Biochemist: Let's start with the surface of the target that the binder covers. The target is a TumE family protein of a toxin-antitoxin system, from Halorussus, and the binder is a nanobody. Both chains are numbered sequentially as shown.
Target sequence: MNLENNPRFEFRDGSFVEVSVTRVPESQIHDLGIKYSFQFVNPDGTPVLRYDNAHGVHERHEGDGDGAPIEYEGNVEAHLERFFDEVEELRR
Starting nanobody: QVQLQESGGGLVQAGGSLRLSCAASGSLVSKYAMTWYRQAPGKQREWVATMTKSGYKFYASSVEGRFTLSRDNAKNTVYLQMNSLKPEDTAVYYCNLFRDVTDYWGQGTQVTVSS

Predicted structure:
Amino acid sequence: MNLENNPRFEFRDGSFVEVSVTRVPESQIHDLGIKYSFQFVNPDGTPVLRYDNAHGVHERHEGDGDGAPIEYEGNVEAHLERFFDEVEELRR
Amino acid sequence: QVQLQESGGGLVQAGGSLRLSCAASGSLVSKYAMTWYRQAPGKQREWVATMTKSGYKFYASSVEGRFTLSRDNAKNTVYLQMNSLKPEDTAVYYCNLFRDVTDYWGQGTQVTVSS
């Protein structure tokens, strides 16, 4: 997935997914030693869906809404796969 | 140890077809998402297609409808069938696997599409 370069996956309609996965020092906030952000964005730049763990909990955001807890899939690869599955549903 | 080996590249006329293979070590093809990228001279590496562990397939808009992913788990191999090839598809094609917060890359296979 070329994740070390924050890849952007652009679709035909100009919408895109942007992915960031970074190794960070293990701490109470990031006990797995990783920080991630997965974001699906409309062609006009407005957000549609985001998964992140910026504040030490695994969150899912719809649009500009508040984050809600989401179960972590056990590893970042599987968690990213869940994100892509949801993006595909949203794209039809 | 993760090892990826691409094959199947070559020279083909526009409108032609090629099938690329990515052979992975171990049983990795059934356990991880497998991605194809390509890089033309002087350009940045471009996403082409991804097959998830569960078998969903995503394609860049430039190849959708022309390229098809498949896999053979028994051979631990992912395939990229490339039809209706255009000169713009000329690039080195890489397969990629992301595991344990690390990207693994093959050495690449050259695809050249002549007009």
Which parts of the target does the nanobody touch?

Structural biologist: Three neighboring areas. One is a helical face rich in acid: Glu77, Glu81, Asp85 and Glu88, with Phe84 among them. The second is the start of the chain, Met1 to Leu3. The third is a set of strands offering Phe9, Phe11, Val21, Arg23 and Ile34. The nanobody's CDR2 lies along the helices, while CDR3 reaches the chain start and the strands. Bear in mind that the structures are models and every effect on binding is calculated from them; nothing here has been tested at the bench.

Biochemist: Take R99V, in CDR3. True or false: this mutation makes the nanobody a weaker binder of the target.

Structural biologist: False; its predicted binding barely shifts. Arg99 only grazes the target's Glu77, and Val99 does the same. The neighboring Val101 gains a hydrogen bond from its backbone to Glu77, with no visible benefit. Arg99's charge probably does little here. The mutation isn't kept, so the starting nanobody remains the running best.

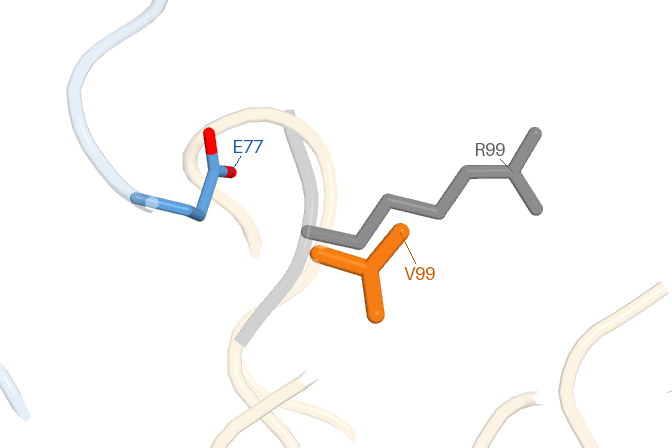
Close-up of R99V, with the old side chain in gray, the new one in orange and the target's Glu77 in blue. Dashes in these pictures mark polar contacts in a single prediction; the text counts only contacts that most of the models share.

Biochemist: Next is V101L, also in CDR3, where Val101 packs against the target's Val21, Arg23 and Ile34. Is binding impaired by V101L?

Structural biologist: Not at all; it's predicted to be enhanced, and V101L joins the running best. Leu101 keeps Arg23 and Ile34 but gives up Val21. Nearby, the binder's Asn96 gains a side-chain hydrogen bond to the backbone of Asn2, while Phe98 loses its packing on Val21. Leucine's slightly larger nonpolar side chain may suit this patch, though contacts are both won and lost, so they don't settle the matter.

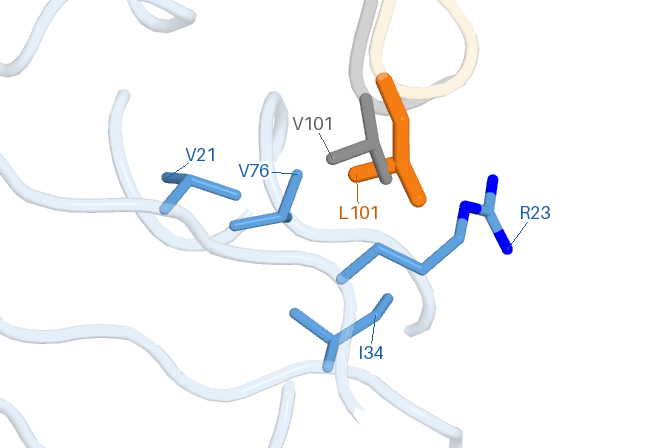
Close-up of V101L, with the target's Val21, Arg23, Ile34 and Val76 drawn.

Biochemist: Now Y59F, at the end of CDR2, which removes only a hydroxyl. Judge the Y59F variant: does binding to the target drop?

Structural biologist: No, the prediction holds steady. Tyr59 makes just a marginal contact with the target's Glu10, and Phe59 makes no lasting one. The hydroxyl apparently contributes little. The running best stays as it is, with Tyr59.

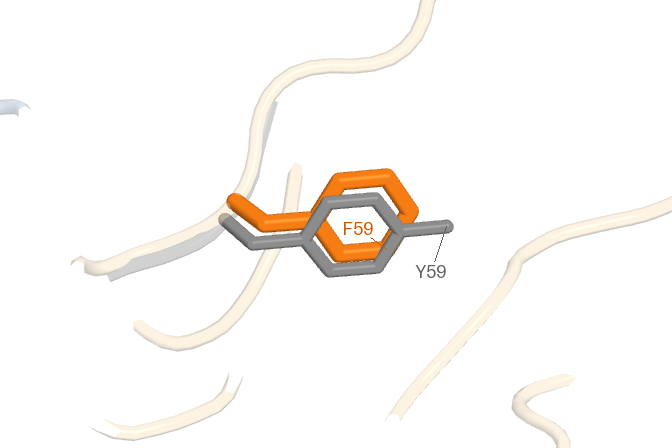
Close-up of Y59F, where no target residue is close enough to be drawn.

Biochemist: S54T is a small change in CDR2, facing the acidic helices. I hope you don't mind my asking, but does S54T reduce how well the nanobody holds onto the target?

Structural biologist: Yes, the predicted hold is reduced. In the running best, Ser54 hydrogen-bonds through its side chain to the target's Asp85. Thr54 loses that bond and is left with only slight contact with Glu81 and Asp85. Threonine still has a hydroxyl, so its extra methyl is probably what fits poorly. Ser54 stays.

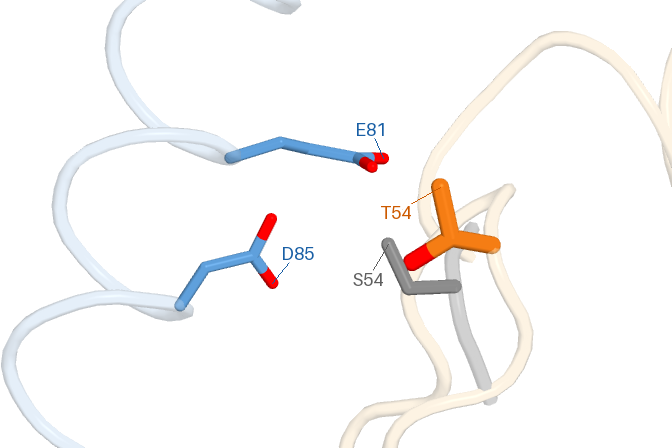
Close-up of S54T, with the target's Glu81 and Asp85 drawn.

Biochemist: The next design combines T35N in CDR1, S54D in CDR2 and D100L in CDR3. For the T35N + S54D + D100L variant, indicate the direction of any change in binding to the target.

Structural biologist: Downward: binding is predicted to deteriorate badly. Beforehand, Thr35 just reaches the target's Met1, Ser54 hydrogen-bonds to Asp85, and Asp100 makes a backbone hydrogen bond to Glu77 despite the like charges there. Afterwards the model gives no reliable placement, so there are no new contacts to interpret. S54D does bring a negative charge toward acidic residues, which may hurt, but the three mutations can't be separated. None is kept.

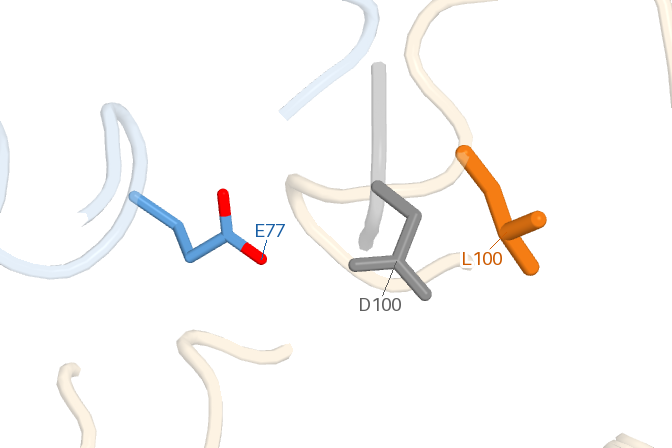
Close-up of D100L, with the variant laid onto the earlier design's pose and the target's Glu77 drawn.

Biochemist: On to A33I in CDR1, where Ala33 packs only on the target's Met1. Would A33I strengthen how the nanobody grips the target?

Structural biologist: Yes, it's predicted to strengthen binding, and A33I joins the running best. Ile33 still packs on Met1 and now also reaches Leu80 and Phe84 on the helices. Around it, Leu101 gains packing on Val76, though Asn96 loses its hydrogen bond to the backbone of Asn2. The likely reason is simple: a larger nonpolar side chain covers more of a nonpolar spot.

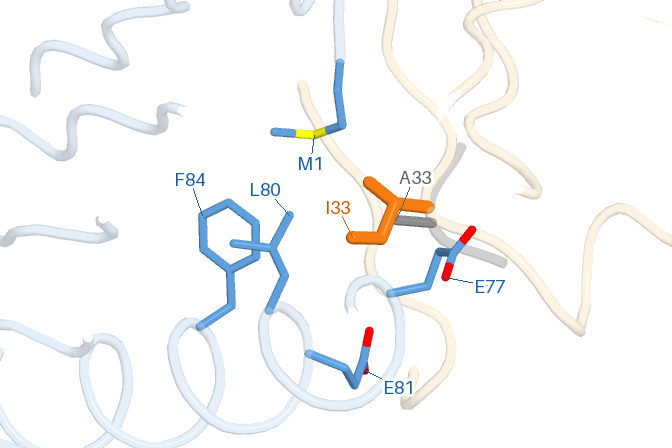
Close-up of A33I, with the target's Met1, Glu77, Leu80, Glu81 and Phe84 drawn.

Biochemist: D103T is in CDR3, beside the start of the target chain. True or false: D103T makes the nanobody a weaker binder of the target.

Structural biologist: True; it's predicted to become far weaker. Asp103's side chain hydrogen-bonds to the backbone of Met1, Asn2 and Leu3, and also packs on the first two. With Thr103 the model no longer places the binder dependably. Threonine is uncharged and probably can't stand in for the carboxylate. Asp103 stays.

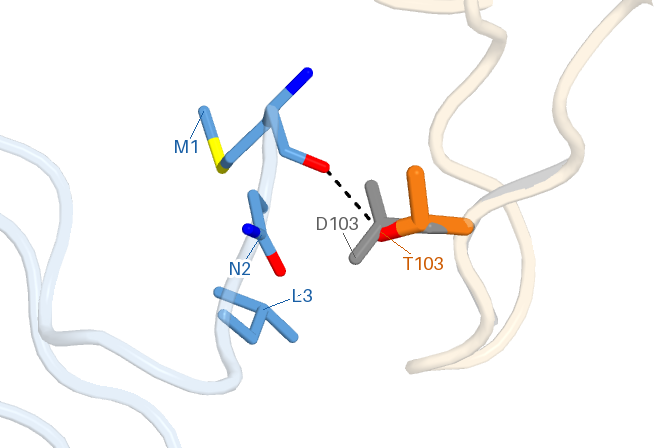
Close-up of D103T, with the target's Met1, Asn2 and Leu3 drawn.

Biochemist: Back to CDR2 for Y56N, which swaps a large aromatic residue for a small amide. Is binding impaired by Y56N?

Structural biologist: Not at all; it's predicted to be enhanced, and Y56N is carried forward. Tyr56 packs on the target's Glu88. Asn56 keeps that contact and adds a side-chain hydrogen bond to Asp85. A compact polar group seems well matched to this acidic spot.

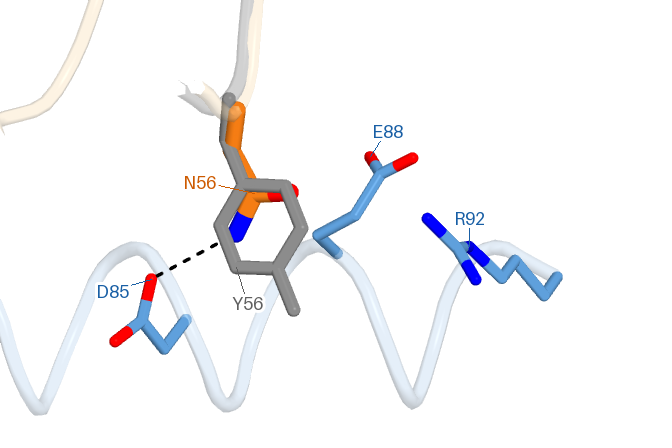
Close-up of Y56N, with the target's Asp85, Glu88 and Arg92 drawn.

Biochemist: Another combination: Y32H in CDR1, K53S in CDR2 and D100N in CDR3. Judge the Y32H + K53S + D100N variant: does binding to the target drop?

Structural biologist: No, it's predicted to climb, and all three mutations enter the running best. Tyr32 has no lasting contact in the previous best, whereas His32 hydrogen-bonds to the target's Glu77 and packs on it. Ser53 keeps Lys53's backbone hydrogen bond to Glu81 and adds one from its side chain. Asn100 gives up a backbone hydrogen bond to Glu77, but also removes a negative charge near that acid. Thr52 loses its contacts with Glu81 along the way. Easing the charge clash may help, but the gain belongs to the group, not to any one member.

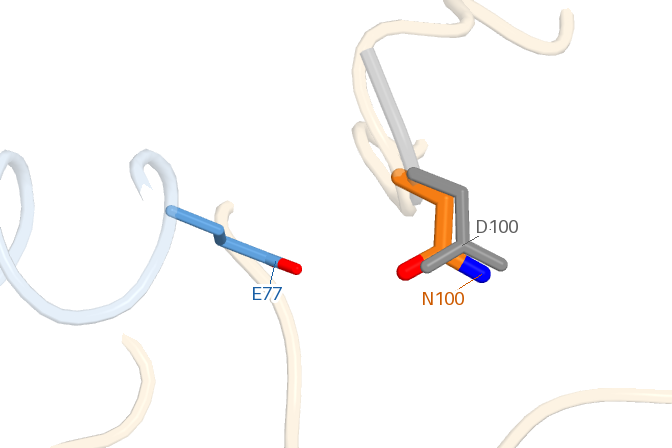
Close-up of D100N, with the target's Glu77 drawn.

Biochemist: The next design joins T52R in CDR2 with N96M and L101I in CDR3. I hope you don't mind my asking, but does T52R + N96M + L101I reduce how well the nanobody holds onto the target?

Structural biologist: Yes, the predicted hold is greatly reduced. That's striking, because Arg52 forms modelled salt bridges with the target's Glu81, Asp85 and Glu88, where Thr52 only packs on Phe84. Ile101 also touches more residues than Leu101, adding Val21 and Ile34. The losses gather at Met1: Met96 lacks Asn96's side-chain hydrogen bond to its backbone, Tyr37 loses a similar one, and Ile33 no longer packs there. Those losses may outweigh the new charge pairs, though the mutations aren't tested apart. None is kept.

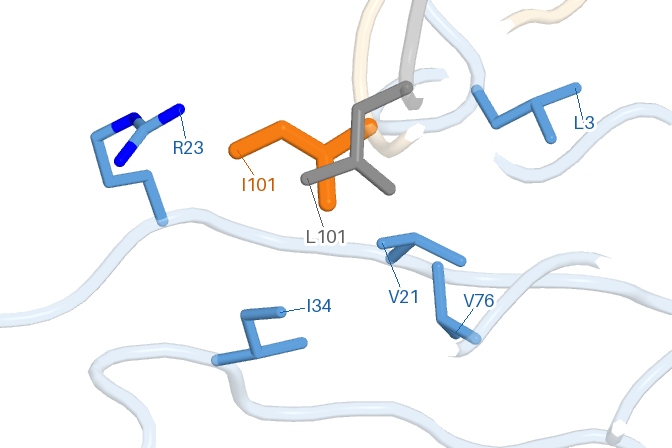
Close-up of L101I, with the target's Leu3, Val21, Arg23, Ile34 and Val76 drawn.

Biochemist: I33N revisits the CDR1 position that now holds isoleucine. For the I33N variant, indicate the direction of any change in binding to the target.

Structural biologist: Downward: binding is predicted to deteriorate severely. Ile33 packs on the target's Met1, Leu80 and Glu81; Asn33 keeps only Met1. Ser54 picks up hydrogen bonds to Glu81, but they don't compensate. A polar amide is probably a poor match for the nonpolar surface at Leu80. Ile33 stays.

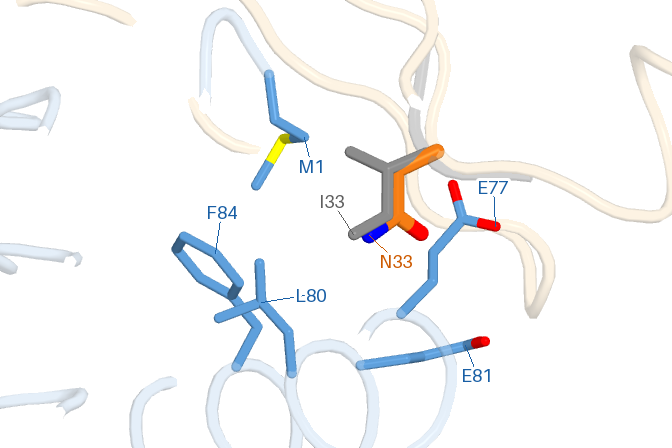
Close-up of I33N, with the target's Met1, Glu77, Leu80, Glu81 and Phe84 drawn.

Biochemist: F58I, in CDR2, trades an aromatic side chain for a branched aliphatic one. Would F58I strengthen how the nanobody grips the target?

Structural biologist: No, it's predicted to weaken the grip drastically. Yet Phe58 and Ile58 pack on the same target residues: Phe11, Phe84 and Glu88. Nearby, the binder's Trp47 loses Phe11 and Asn56 loses Glu88. The missing aromatic ring may matter beside two phenylalanines, but the contacts alone don't account for so large a fall. Phe58 stays.

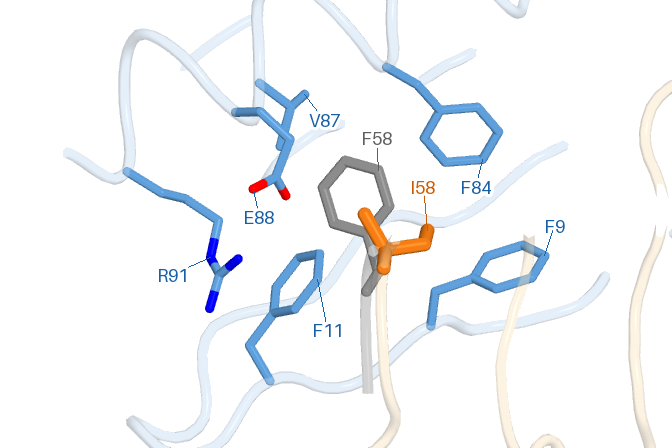
Close-up of F58I, with the target's Phe9, Phe11, Phe84, Val87, Glu88 and Arg91 drawn.

Biochemist: Three CDR3 mutations come together next: F98Y, L101Y and D103E. True or false: F98Y + L101Y + D103E makes the nanobody a weaker binder of the target.

Structural biologist: True; it's predicted to become much weaker. Tyr98 drops Phe98's contact with the target's Met1 but gains Leu80, and Tyr101 adds Ile34 to Leu101's Arg23 and Val76. Glu103 loses all of Asp103's hydrogen bonds to the backbone of Met1, Asn2 and Leu3, making one to the backbone of Glu4 instead. Glutamate has the same charge but is longer, so reach may matter at 103. The shared result can't prove it, and the running best is unchanged.

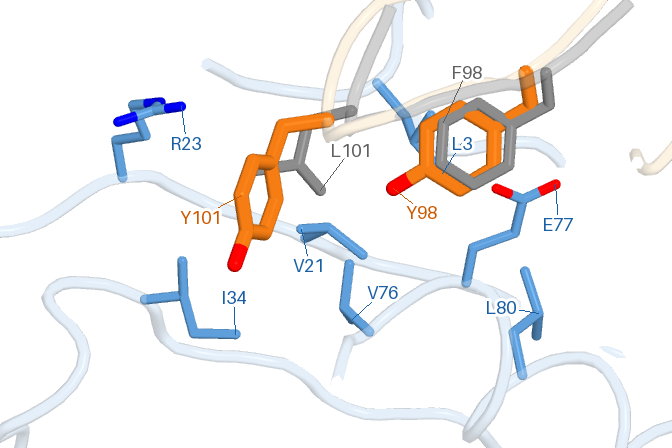
Close-up of L101Y and F98Y, with the target's Leu3, Val21, Arg23, Ile34, Val76, Glu77 and Leu80 drawn.

Biochemist: Another CDR3 set: N100D, L101I and D103N. Is binding impaired by N100D + L101I + D103N?

Structural biologist: Yes, badly impaired, according to the prediction. Asp100 regains a backbone hydrogen bond to the target's Glu77. Ile101 trades Val76 for Val21 and Ile34. Asn103, however, only skims Leu3, with every hydrogen bond of Asp103 gone, and both Ile33 and Phe98 lose Met1. Asparagine is close to aspartate in size, so the lost negative charge may contribute, but the mutations arrive together. All three are dropped.

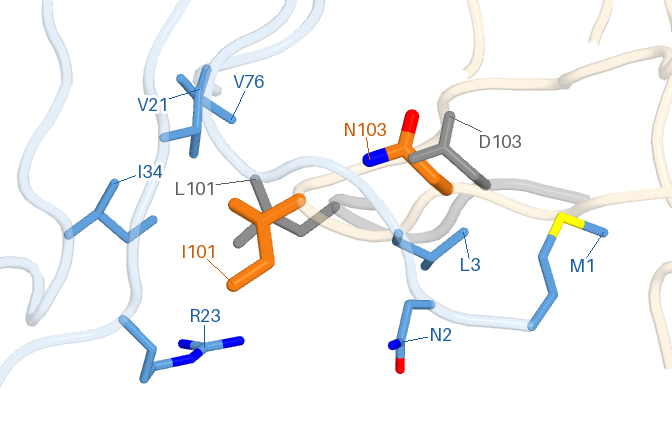
Close-up of L101I and D103N, with the target's Met1, Asn2, Leu3, Val21, Arg23, Ile34 and Val76 drawn.

Biochemist: Now S53E in CDR2 with N96H and L101F in CDR3. Judge the S53E + N96H + L101F variant: does binding to the target drop?

Structural biologist: Yes, it's predicted to drop. Glu53 keeps Ser53's backbone hydrogen bond to the target's Glu81 but sets a like charge beside it. His96 preserves Asn96's side-chain hydrogen bond to the backbone of Met1. Phe101 gains Val21 and Ile34 but loses Val76, and His32 loses its contacts with Glu77. Charge repulsion at Glu81 is a reasonable suspect, not an isolated cause. The running best stands.

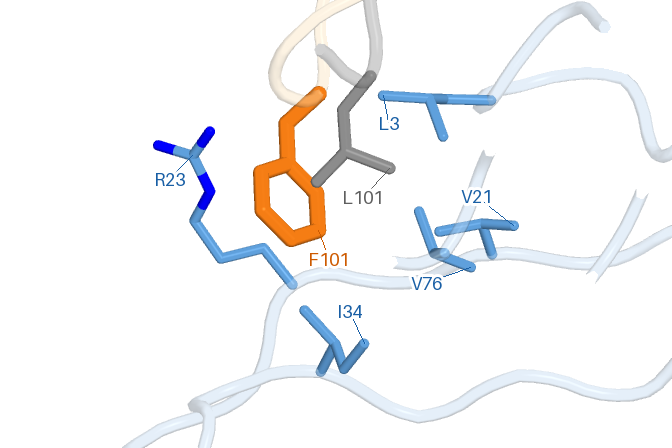
Close-up of L101F, with the target's Leu3, Val21, Arg23, Ile34 and Val76 drawn.

Biochemist: N56Q keeps the amide in CDR2 but lengthens the side chain. I hope you don't mind my asking, but does N56Q reduce how well the nanobody holds onto the target?

Structural biologist: Yes, the hold is predicted to be reduced. Gln56 still packs on the target's Glu88 but loses Asn56's hydrogen bond to Asp85. With the same functional group on both, the extra length is the likely problem. Asn56 stays.

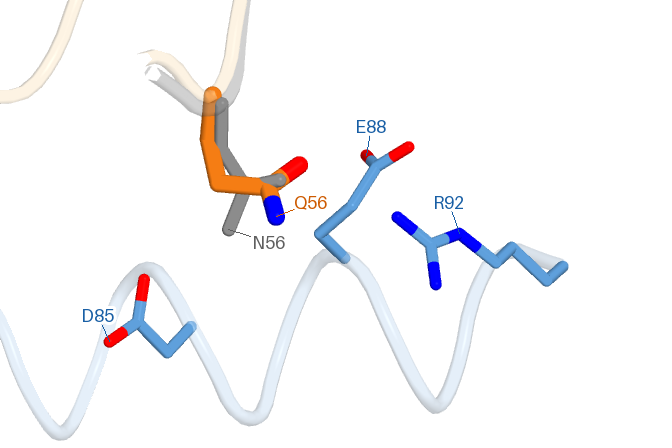
Close-up of N56Q, with the target's Asp85, Glu88 and Arg92 drawn.

Biochemist: And F58Y in CDR2, together with N96F and F98I in CDR3. For the F58Y + N96F + F98I variant, indicate the direction of any change in binding to the target.

Structural biologist: Downward: binding is predicted to deteriorate steeply. Before the change, Phe58 packs on the target's Phe11, Phe84 and Glu88, Asn96 hydrogen-bonds to the backbone of Met1, and Phe98 packs on Met1, Leu3 and Glu77. Afterwards the model can't settle on a trustworthy arrangement. Phe96 can't form Asn96's side-chain hydrogen bond, which may be part of it, but no single mutation can be blamed. None is kept.

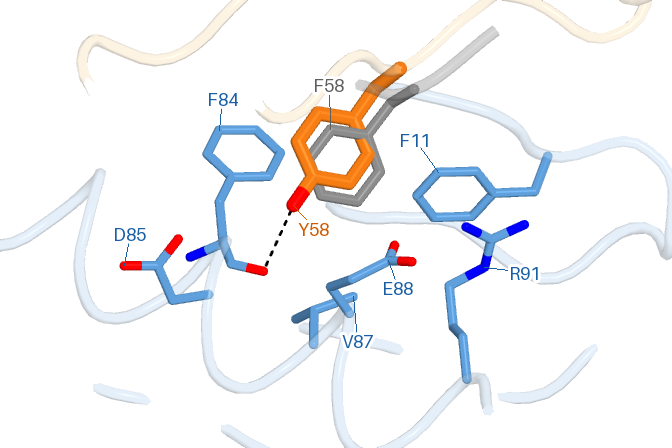
Close-up of F58Y, with the target's Phe11, Phe84, Asp85, Val87, Glu88 and Arg91 drawn.

Biochemist: So where does the running best end up?

Structural biologist: It carries Y32H + A33I + K53S + Y56N + D100N + V101L, and it's predicted to bind far better than the starting nanobody.
Final nanobody: QVQLQESGGGLVQAGGSLRLSCAASGSLVSKHIMTWYRQAPGKQREWVATMTSSGNKFYASSVEGRFTLSRDNAKNTVYLQMNSLKPEDTAVYYCNLFRNLTDYWGQGTQVTVSS

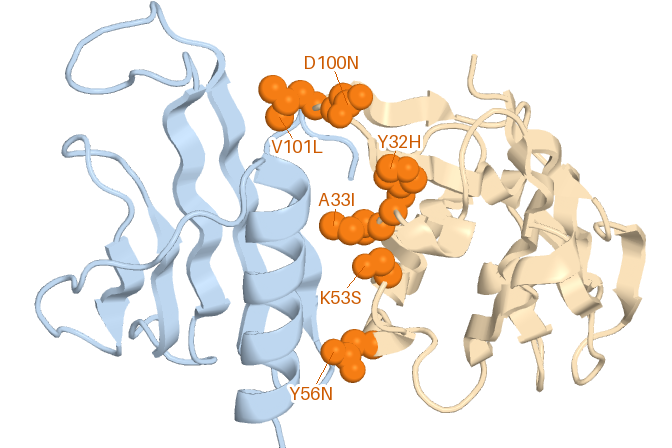
The whole final complex, with the target in pale blue, the binder in pale orange and the side chains that differ from the start as orange spheres.

Biochemist: What, then, does this target want from a binder?

Structural biologist: The predictions favor matching each area with its own chemistry. At the start of the target chain, they favor Asp103, whose side chain hydrogen-bonds to the backbone of Met1, Asn2 and Leu3. Threonine alone fails there, and glutamate and asparagine appear only in losing combinations. Asn96 supports the same area; its replacements also lose, but always in company.

Against the nonpolar parts of the helices and strands, they favor isoleucine at 33, over both alanine and asparagine, and phenylalanine at 58, where isoleucine alone is much worse. Leucine at 101 beats valine; isoleucine, phenylalanine and tyrosine are seen there only within losing groups, so their own effects remain open.

Facing the acidic helices, small polar side chains do best: Ser54 over threonine, and Asn56 over both tyrosine and glutamine. His32, Ser53 and Asn100 help as a set, with the credit unassigned. Positions 59 and 99 tolerate the one change tried at each.

As for what to avoid, be wary of adding negative charge near Glu77, Glu81 and Asp85, though the evidence comes from combinations. Don't count on new salt bridges to rescue a design either: Arg52 makes three in the model, yet its combination still loses heavily as contacts with Met1 disappear.